# Designing a minibinder against an Erythrobacter gamma-glutamylcyclotransferase

An arginine on a strand of this target offered a binder both a positive charge and a backbone to pair with, next to a helix bearing small and nonpolar side chains. The target was gamma-glutamylcyclotransferase from an unclassified Erythrobacter, possibly a single domain of it. All structures and binding outcomes here were computational estimates, and none was measured.

Target sequence: MRLFLYGVLLGDIAQGAARRLADKIDDGFPAVATGRLYVVEDAEGPFPAFVPDPAAGPVRGMVHEVEPQVMATIDIFERAGEDYDRRSIPLYAPDGTAIPAGAYCWRGPVEGLERIEHGDFARWLDESGRRPYGA

Starting binder, 89 residues: MLELELDDFERDEDDDGNIFFMLDVTYNGEDYTVKIAVGVEDGEQNLYAFIEDEDGDLIKVYKAKGVENWEDVVEEALDEVEEKIERLN

Predicted complex (target, then binder):
Amino acid sequence: MRLFLYGVLLGDIAQGAARRLADKIDDGFPAVATGRLYVVEDAEGPFPAFVPDPAAGPVRGMVHEVEPQVMATIDIFERAGEDYDRRSIPLYAPDGTAIPAGAYCWRGPVEGLERIEHGDFARWLDESGRRPYGA
Amino acid sequence: MLELELDDFERDEDDDGNIFFMLDVTYNGEDYTVKIAVGVEDGEQNLYAFIEDEDGDLIKVYKAKGVENWEDVVEEALDEVEEKIERLN
């Protein structure tokens, strides 16, 4: 299954439990989704919330081909059905190719959350000096 | 009526000892993938059941956490899956 990752499971970001899971995921390629990206504050650190929106700007991430049992483990880690819904969305590769992939779409409220206007969680961590969730 | 039996699922195990079951299901002209994941965390067993539609979207996730034997709850999880698929159709 193709999976779009934009947050704490990214290979350049992943720490702790997220790192062990990210190490089970093969190398991917860069892509963008269209939507809004927010910061969710948690006692264990910030993590991003993606809301698909075809009228909004780019959200940067990586697309991976993921085996079924690794997908089940990721769904558990992401609290699928509670915090996120995994849904197929259109992505755009650097060459402009449209590629459908699964993505974790935030189920919670966004009122009062900081928005990452440029759509890049890794860049937001660098700019803010914050450590990601689970670090 | 949809009746799922665990013996019909393909079973796999990972290097960490987690058990995965998968079955492709067609009901009333609609295709689903049903997945069951069983793991151990802090000495307790957990069972998850996932329903995916033909687009790969997660429709439902069921959980039984901290059980003594996952086999005791798997039939309940399958009943929940059956009921959900039937309600969608």

At the start, the binder's F20, Y48 and F50 lay against the target's helix, between Q69 and I76. The binder's G56 and L58 hydrogen-bonded through their backbones to the target's R86, while its D16, E52, D57 and K63 formed salt bridges with K24, R86, R87 and E82, respectively.

Each variant was made from, and compared with, the best design so far, called the template. Mutations always refer to the binder.

## E30N and A37V

Together, E30N and A37V were expected to enhance affinity greatly. On strand 3, A37 had only grazed the target's I76, whereas valine packed against it, plausibly filling a nonpolar gap. Position 30 had no stable target contact, so valine was the likelier cause, though it was not tested alone. The binder's D12 also gained contact with Q69, while F20 left A72 and D57 lost its salt bridge to R87. Both mutations were kept.

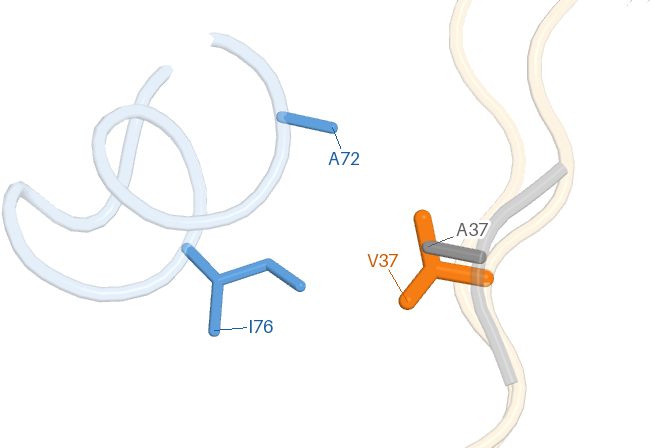
A37V beside the target's A72 and I76, with the old side chain gray, the new one orange and target residues blue. In every panel, a dashed line is a polar contact in that particular model; the discussion ignores those that don't recur across predictions.

## M22Y, Y48F and G56D

M22Y, Y48F and G56D were expected to hurt binding. On strand 2, M22 had rested on the target's P68, but the stiffer tyrosine only brushed P68 and Q69, and the binder's D12 lost its packing on Q69. F48 still met I76, and D56 retained the backbone bond to R86. Looser packing may explain the loss, and the template stayed.

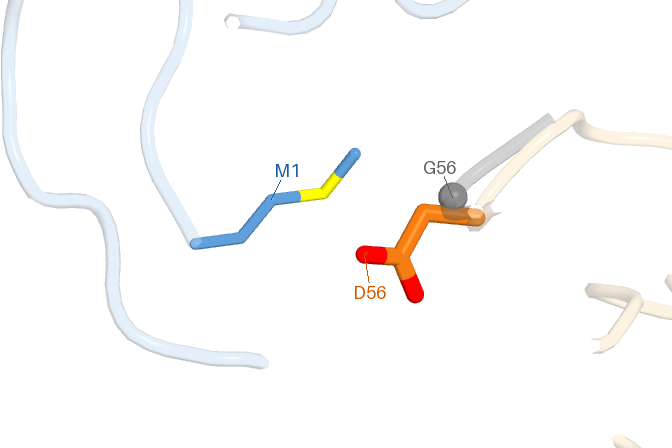
G56D with the target's M1.

## K60L and L78K

The pair K60L and L78K was expected to help. On strand 5, leucine settled against the target's loop at G81 and E82, where lysine had made no lasting contact. Glycine leaves backbone exposed, which a nonpolar side chain can cover. Position 78, in the binder's helix, stayed off the interface. The binder's F20 regained A72, and E52 no longer sat close to the similarly charged D75. This became the template.

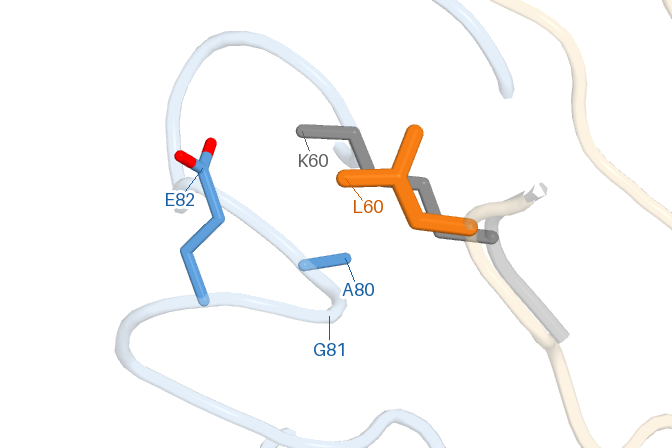
K60L with the target's A80, G81 and E82.

## D12N, F50L and E52Y

D12N, F50L and E52Y were expected to reduce affinity sharply, and no reliable complex was predicted. The binder's D12 had hydrogen-bonded to Q69, while on strand 4, F50 had covered D75 and I76 and E52 had paired with R86. Losing the ring, the charges or both could have been responsible. None was kept.

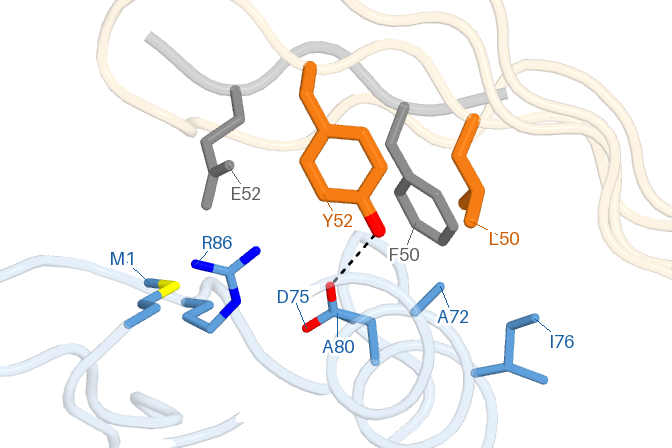
F50L and E52Y with target residues including D75, I76 and R86.

## D14V, F50A and E52Q

A large loss of affinity was expected from D14V, F50A and E52Q, which left the binder's placement uncertain. D14 had only skimmed the target's K24 and Q69. Alanine could hardly replace a ring over I76, and glutamine has glutamate's shape without its charge for R86, making these the stronger suspects. The template stood.

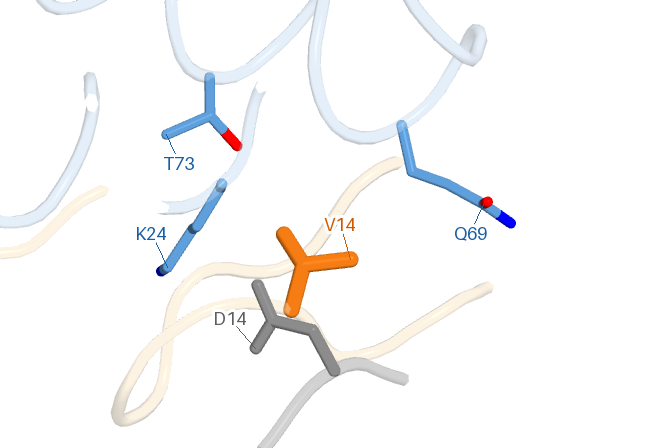
D14V with the target's K24, Q69 and T73.

## D16E and Q45S

D16E with Q45S was expected to leave affinity about the same. Either acid at loop position 16 bridged to the target's K24, suggesting that charge mattered more than length. Position 45 had no steady contact. Neither mutation was adopted.

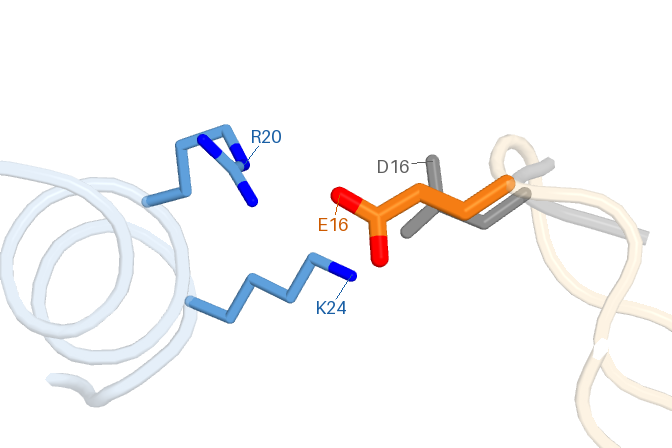
D16E with the target's R20 and K24.

## E10V and E83D

No real change in binding was expected from E10V and E83D. These positions, on the binder's first strand and its helix, did not engage the target before or after. The template was unchanged.

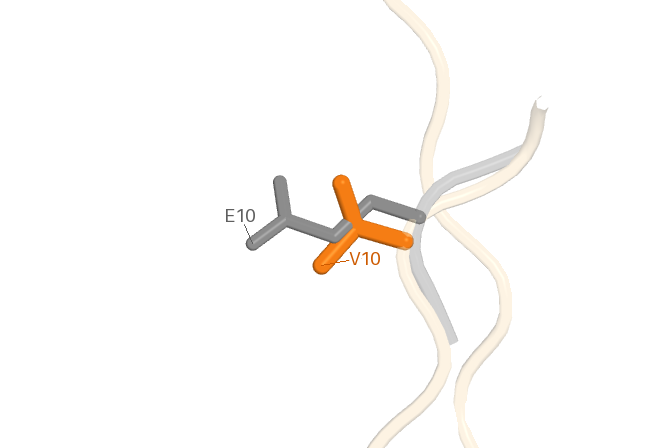
E10V, with no target residue near enough to draw.

## D14E and E52R

D14E and E52R were expected to hurt badly, with no dependable binding arrangement. The first merely lengthened an acid at the fringe, near the target's K24 and Q69. The second replaced the partner of the target's R86 with another positive charge, so repulsion was the more probable cause. Both were discarded.

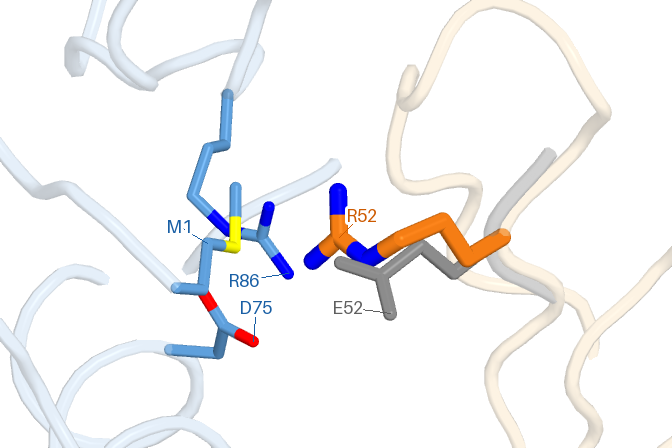
E52R, overlaid on the template's pose, with the target's M1, D75 and R86.

## E13L, F20Y and F50E

Affinity was expected to fall steeply with E13L, F20Y and F50E, and the complex could not be modelled confidently. E13 had scarcely reached the target's Q69. Tyrosine added a hydroxyl to the ring that had lain on Q69 and A72. Glutamate at 50 looked the harshest change, putting an acid where phenylalanine had met nonpolar I76 and acidic D75. The variant was dropped.

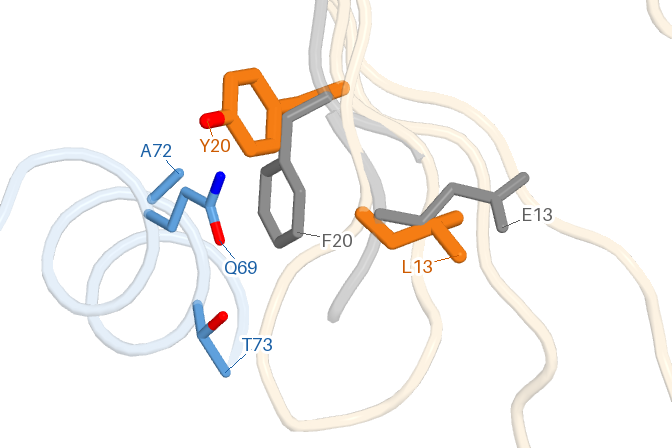
E13L and F20Y, overlaid on the template's pose, with the target's Q69, A72 and T73.

## E52L and E68D

E52L and E68D were expected to reduce affinity. Leucine gave up the salt bridge and hardly reached the target's R86. The binder's G56 also lost its backbone bond to R86, and F50 slipped off D75. Since loop position 68 made no stable contact, this was the clearest hint that E52 helped hold its neighbours in place. The template remained.

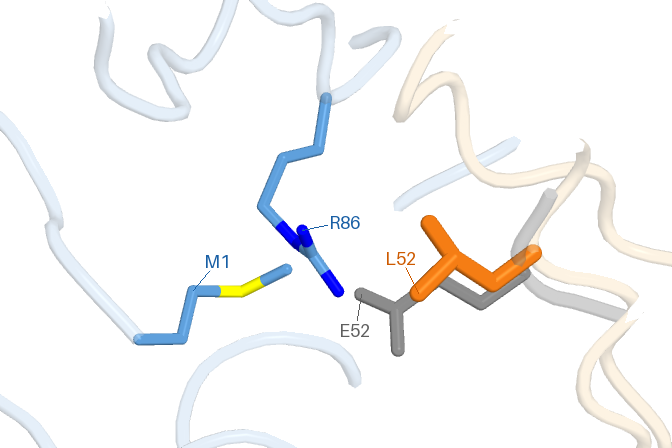
E52L with the target's M1 and R86.

## F20T, Y48L and D55L

The combination of F20T, Y48L and D55L was expected to hurt greatly. The binder shifted: T20 only grazed the target's I76, and L48 lay on E82 instead of I76. Loop position 55 remained marginal near S88. The binder's F50 moved from D75 and I76 to A80, and D16 lost K24. New contacts, including a salt bridge from the binder's K35 to D75, did not compensate. The two rings had perhaps seated the binder on the helix, and they were retained.

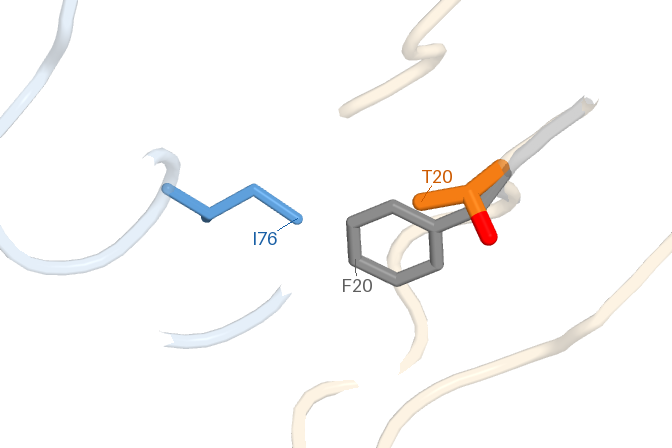
F20T near the target's I76, with the old binder overlaid on the new pose.

## D57N and E68K

D57N and E68K were expected to make little difference. On strand 5, asparagine kept the hydrogen bond to the backbone of the target's S88 but stopped packing on R87, so this position's charge seemed dispensable. Position 68 stayed clear, and the binder's M22 gained contact with Q69. Neither mutation was carried forward.

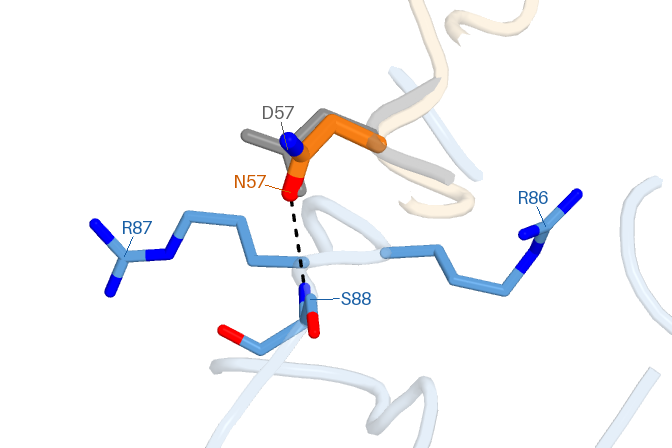
D57N with the target's R86, R87 and S88.

## L58S and K78L

Weaker binding was expected with L58S and K78L. On strand 5, serine preserved the backbone pairing and contact with the target's R86, but traded packing on D75 for a hydrogen bond. That bond may have been worth less than the surface leucine buried. However, K78L undid an earlier mutation away from the interface and could have contributed. The template was kept.

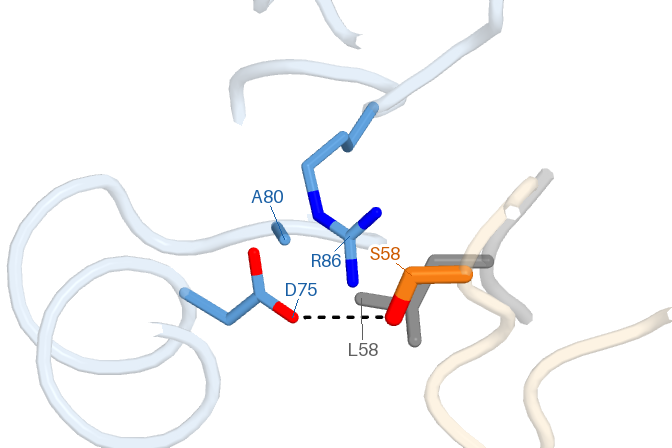
L58S with the target's D75, A80 and R86.

## D7E, D12T and N18Y

D7E, D12T and N18Y were expected to enhance affinity. On strand 2, tyrosine reached the target's T73, where asparagine had made no steady contact. T12 kept the hydrogen bond to Q69 with less packing, and position 7 stayed off the interface. Nearby, the binder's D14 bridged to K24, F20 extended onto T73 and M22 onto Q69. Broader coverage of the helix plausibly explained the gain, and all three mutations entered the template.

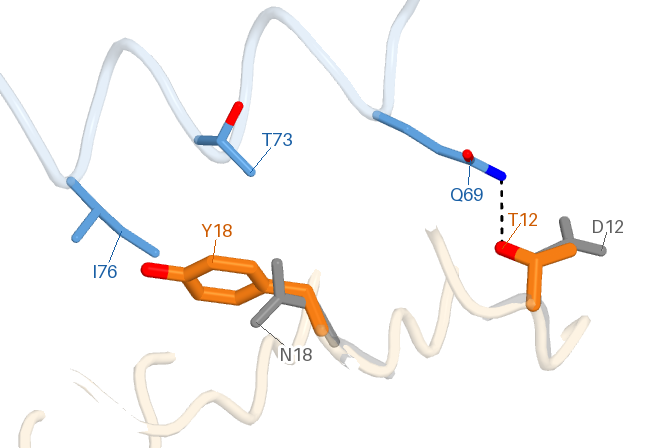
D12T and N18Y with the target's Q69, T73 and I76.

## V37I, E41Q and L60F

V37I, E41Q and L60F were expected to be roughly neutral. Isoleucine touched the target's A72 as well as I76, but phenylalanine lost leucine's hold on G81 and E82. Position 41 remained peripheral to I76. The binder's F50 gained A72 as F20 lost it, and E52 again approached acidic D75. Gains and losses may have cancelled, and the template stayed.

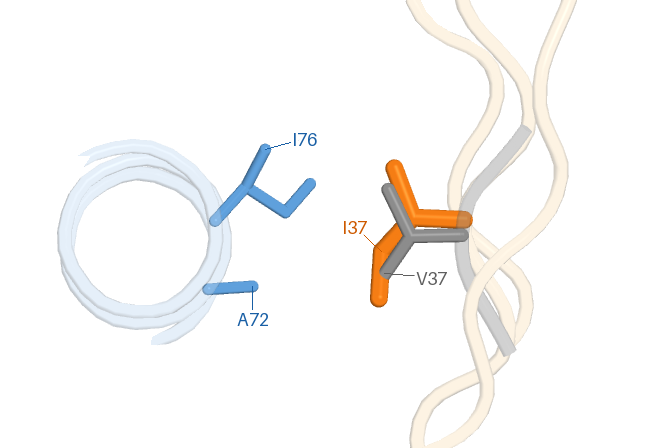
V37I with the target's A72 and I76.

## K35A, F50V and D57E

K35A, F50V and D57E were expected to reduce affinity severely, and no convincing complex emerged. Alanine removed a positive charge near the target's R86, which in principle should ease repulsion. Glutamate lengthened the residue that had met R87 and S88, and valine removed the ring over D75 and I76. The ring's loss fitted the earlier pattern, though it was never isolated. All were rejected.

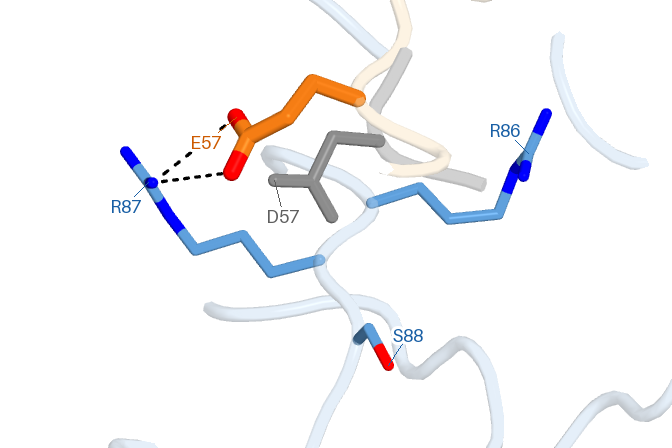
D57E with the target's R86, R87 and S88.

## F20L, G56P and L60E

A steep drop in affinity was expected for F20L, G56P and L60E, again without a trustworthy placement. Leucine offered less surface than the ring spanning the target's Q69, A72 and T73. Proline constrained a backbone that had bonded to R86, and glutamate put an acid beside E82. Any of these could have hurt, and none was kept.

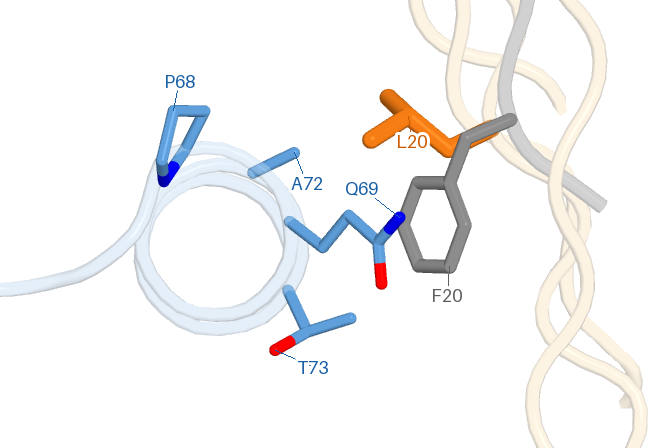
F20L, overlaid on the template's pose, with the target's P68, Q69, A72 and T73.

## D16E and M22L

D16E with M22L was expected to hurt. E16 bridged to the target's R20 as well as K24, and the binder's D15 also paired with K24. Yet leucine only brushed P68 and Q69, where methionine had packed. Because D16E had appeared harmless in an earlier template, M22L was the likelier cause. Both were left out.

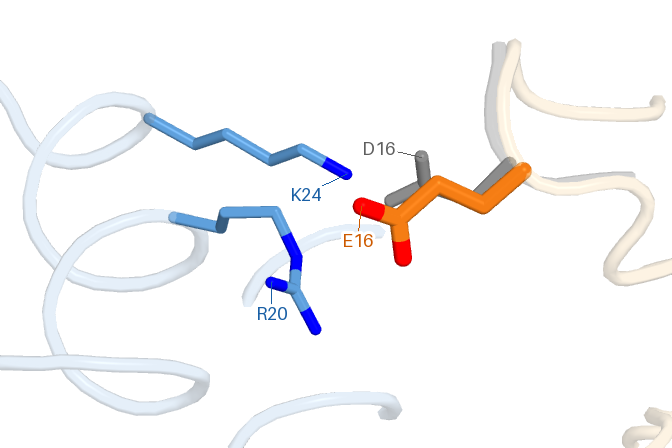
D16E with the target's R20 and K24.

## The final design

The best design carried D7E, D12T, N18Y, E30N, A37V, K60L and L78K. Its interface was modelled confidently, and it was expected to bind far better than the start.

Final sequence: MLELELEDFERTEDDDGYIFFMLDVTYNGNDYTVKIVVGVEDGEQNLYAFIEDEDGDLILVYKAKGVENWEDVVEEAKDEVEEKIERLN

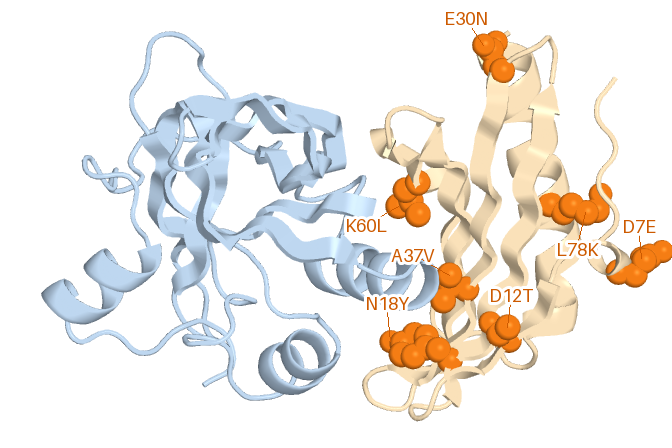
The final complex, with the target pale blue, the binder pale orange and side chains that differ from the start as orange spheres.

## What this target wants

The predictions favored broad coverage of the target's helix from P68 to I76: aromatic residues at binder positions 18, 20, 48 and 50, flexible methionine at 22, and valine or isoleucine at 37. Along the target's strand, they favored glutamate at 52 facing R86, backbone bonds from 56 and 58, and leucine at 58. Leucine at 60 suited G81 and E82, acids at 14 and 16 suited K24, and small polar residues at 12 and 57 supplied hydrogen bonds to Q69 and S88.

They argued against replacing F20, F50 or M22, removing or reversing the charge at 52, and swapping packing for polar contacts. Since mutations came in groups, these preferences remained inferences.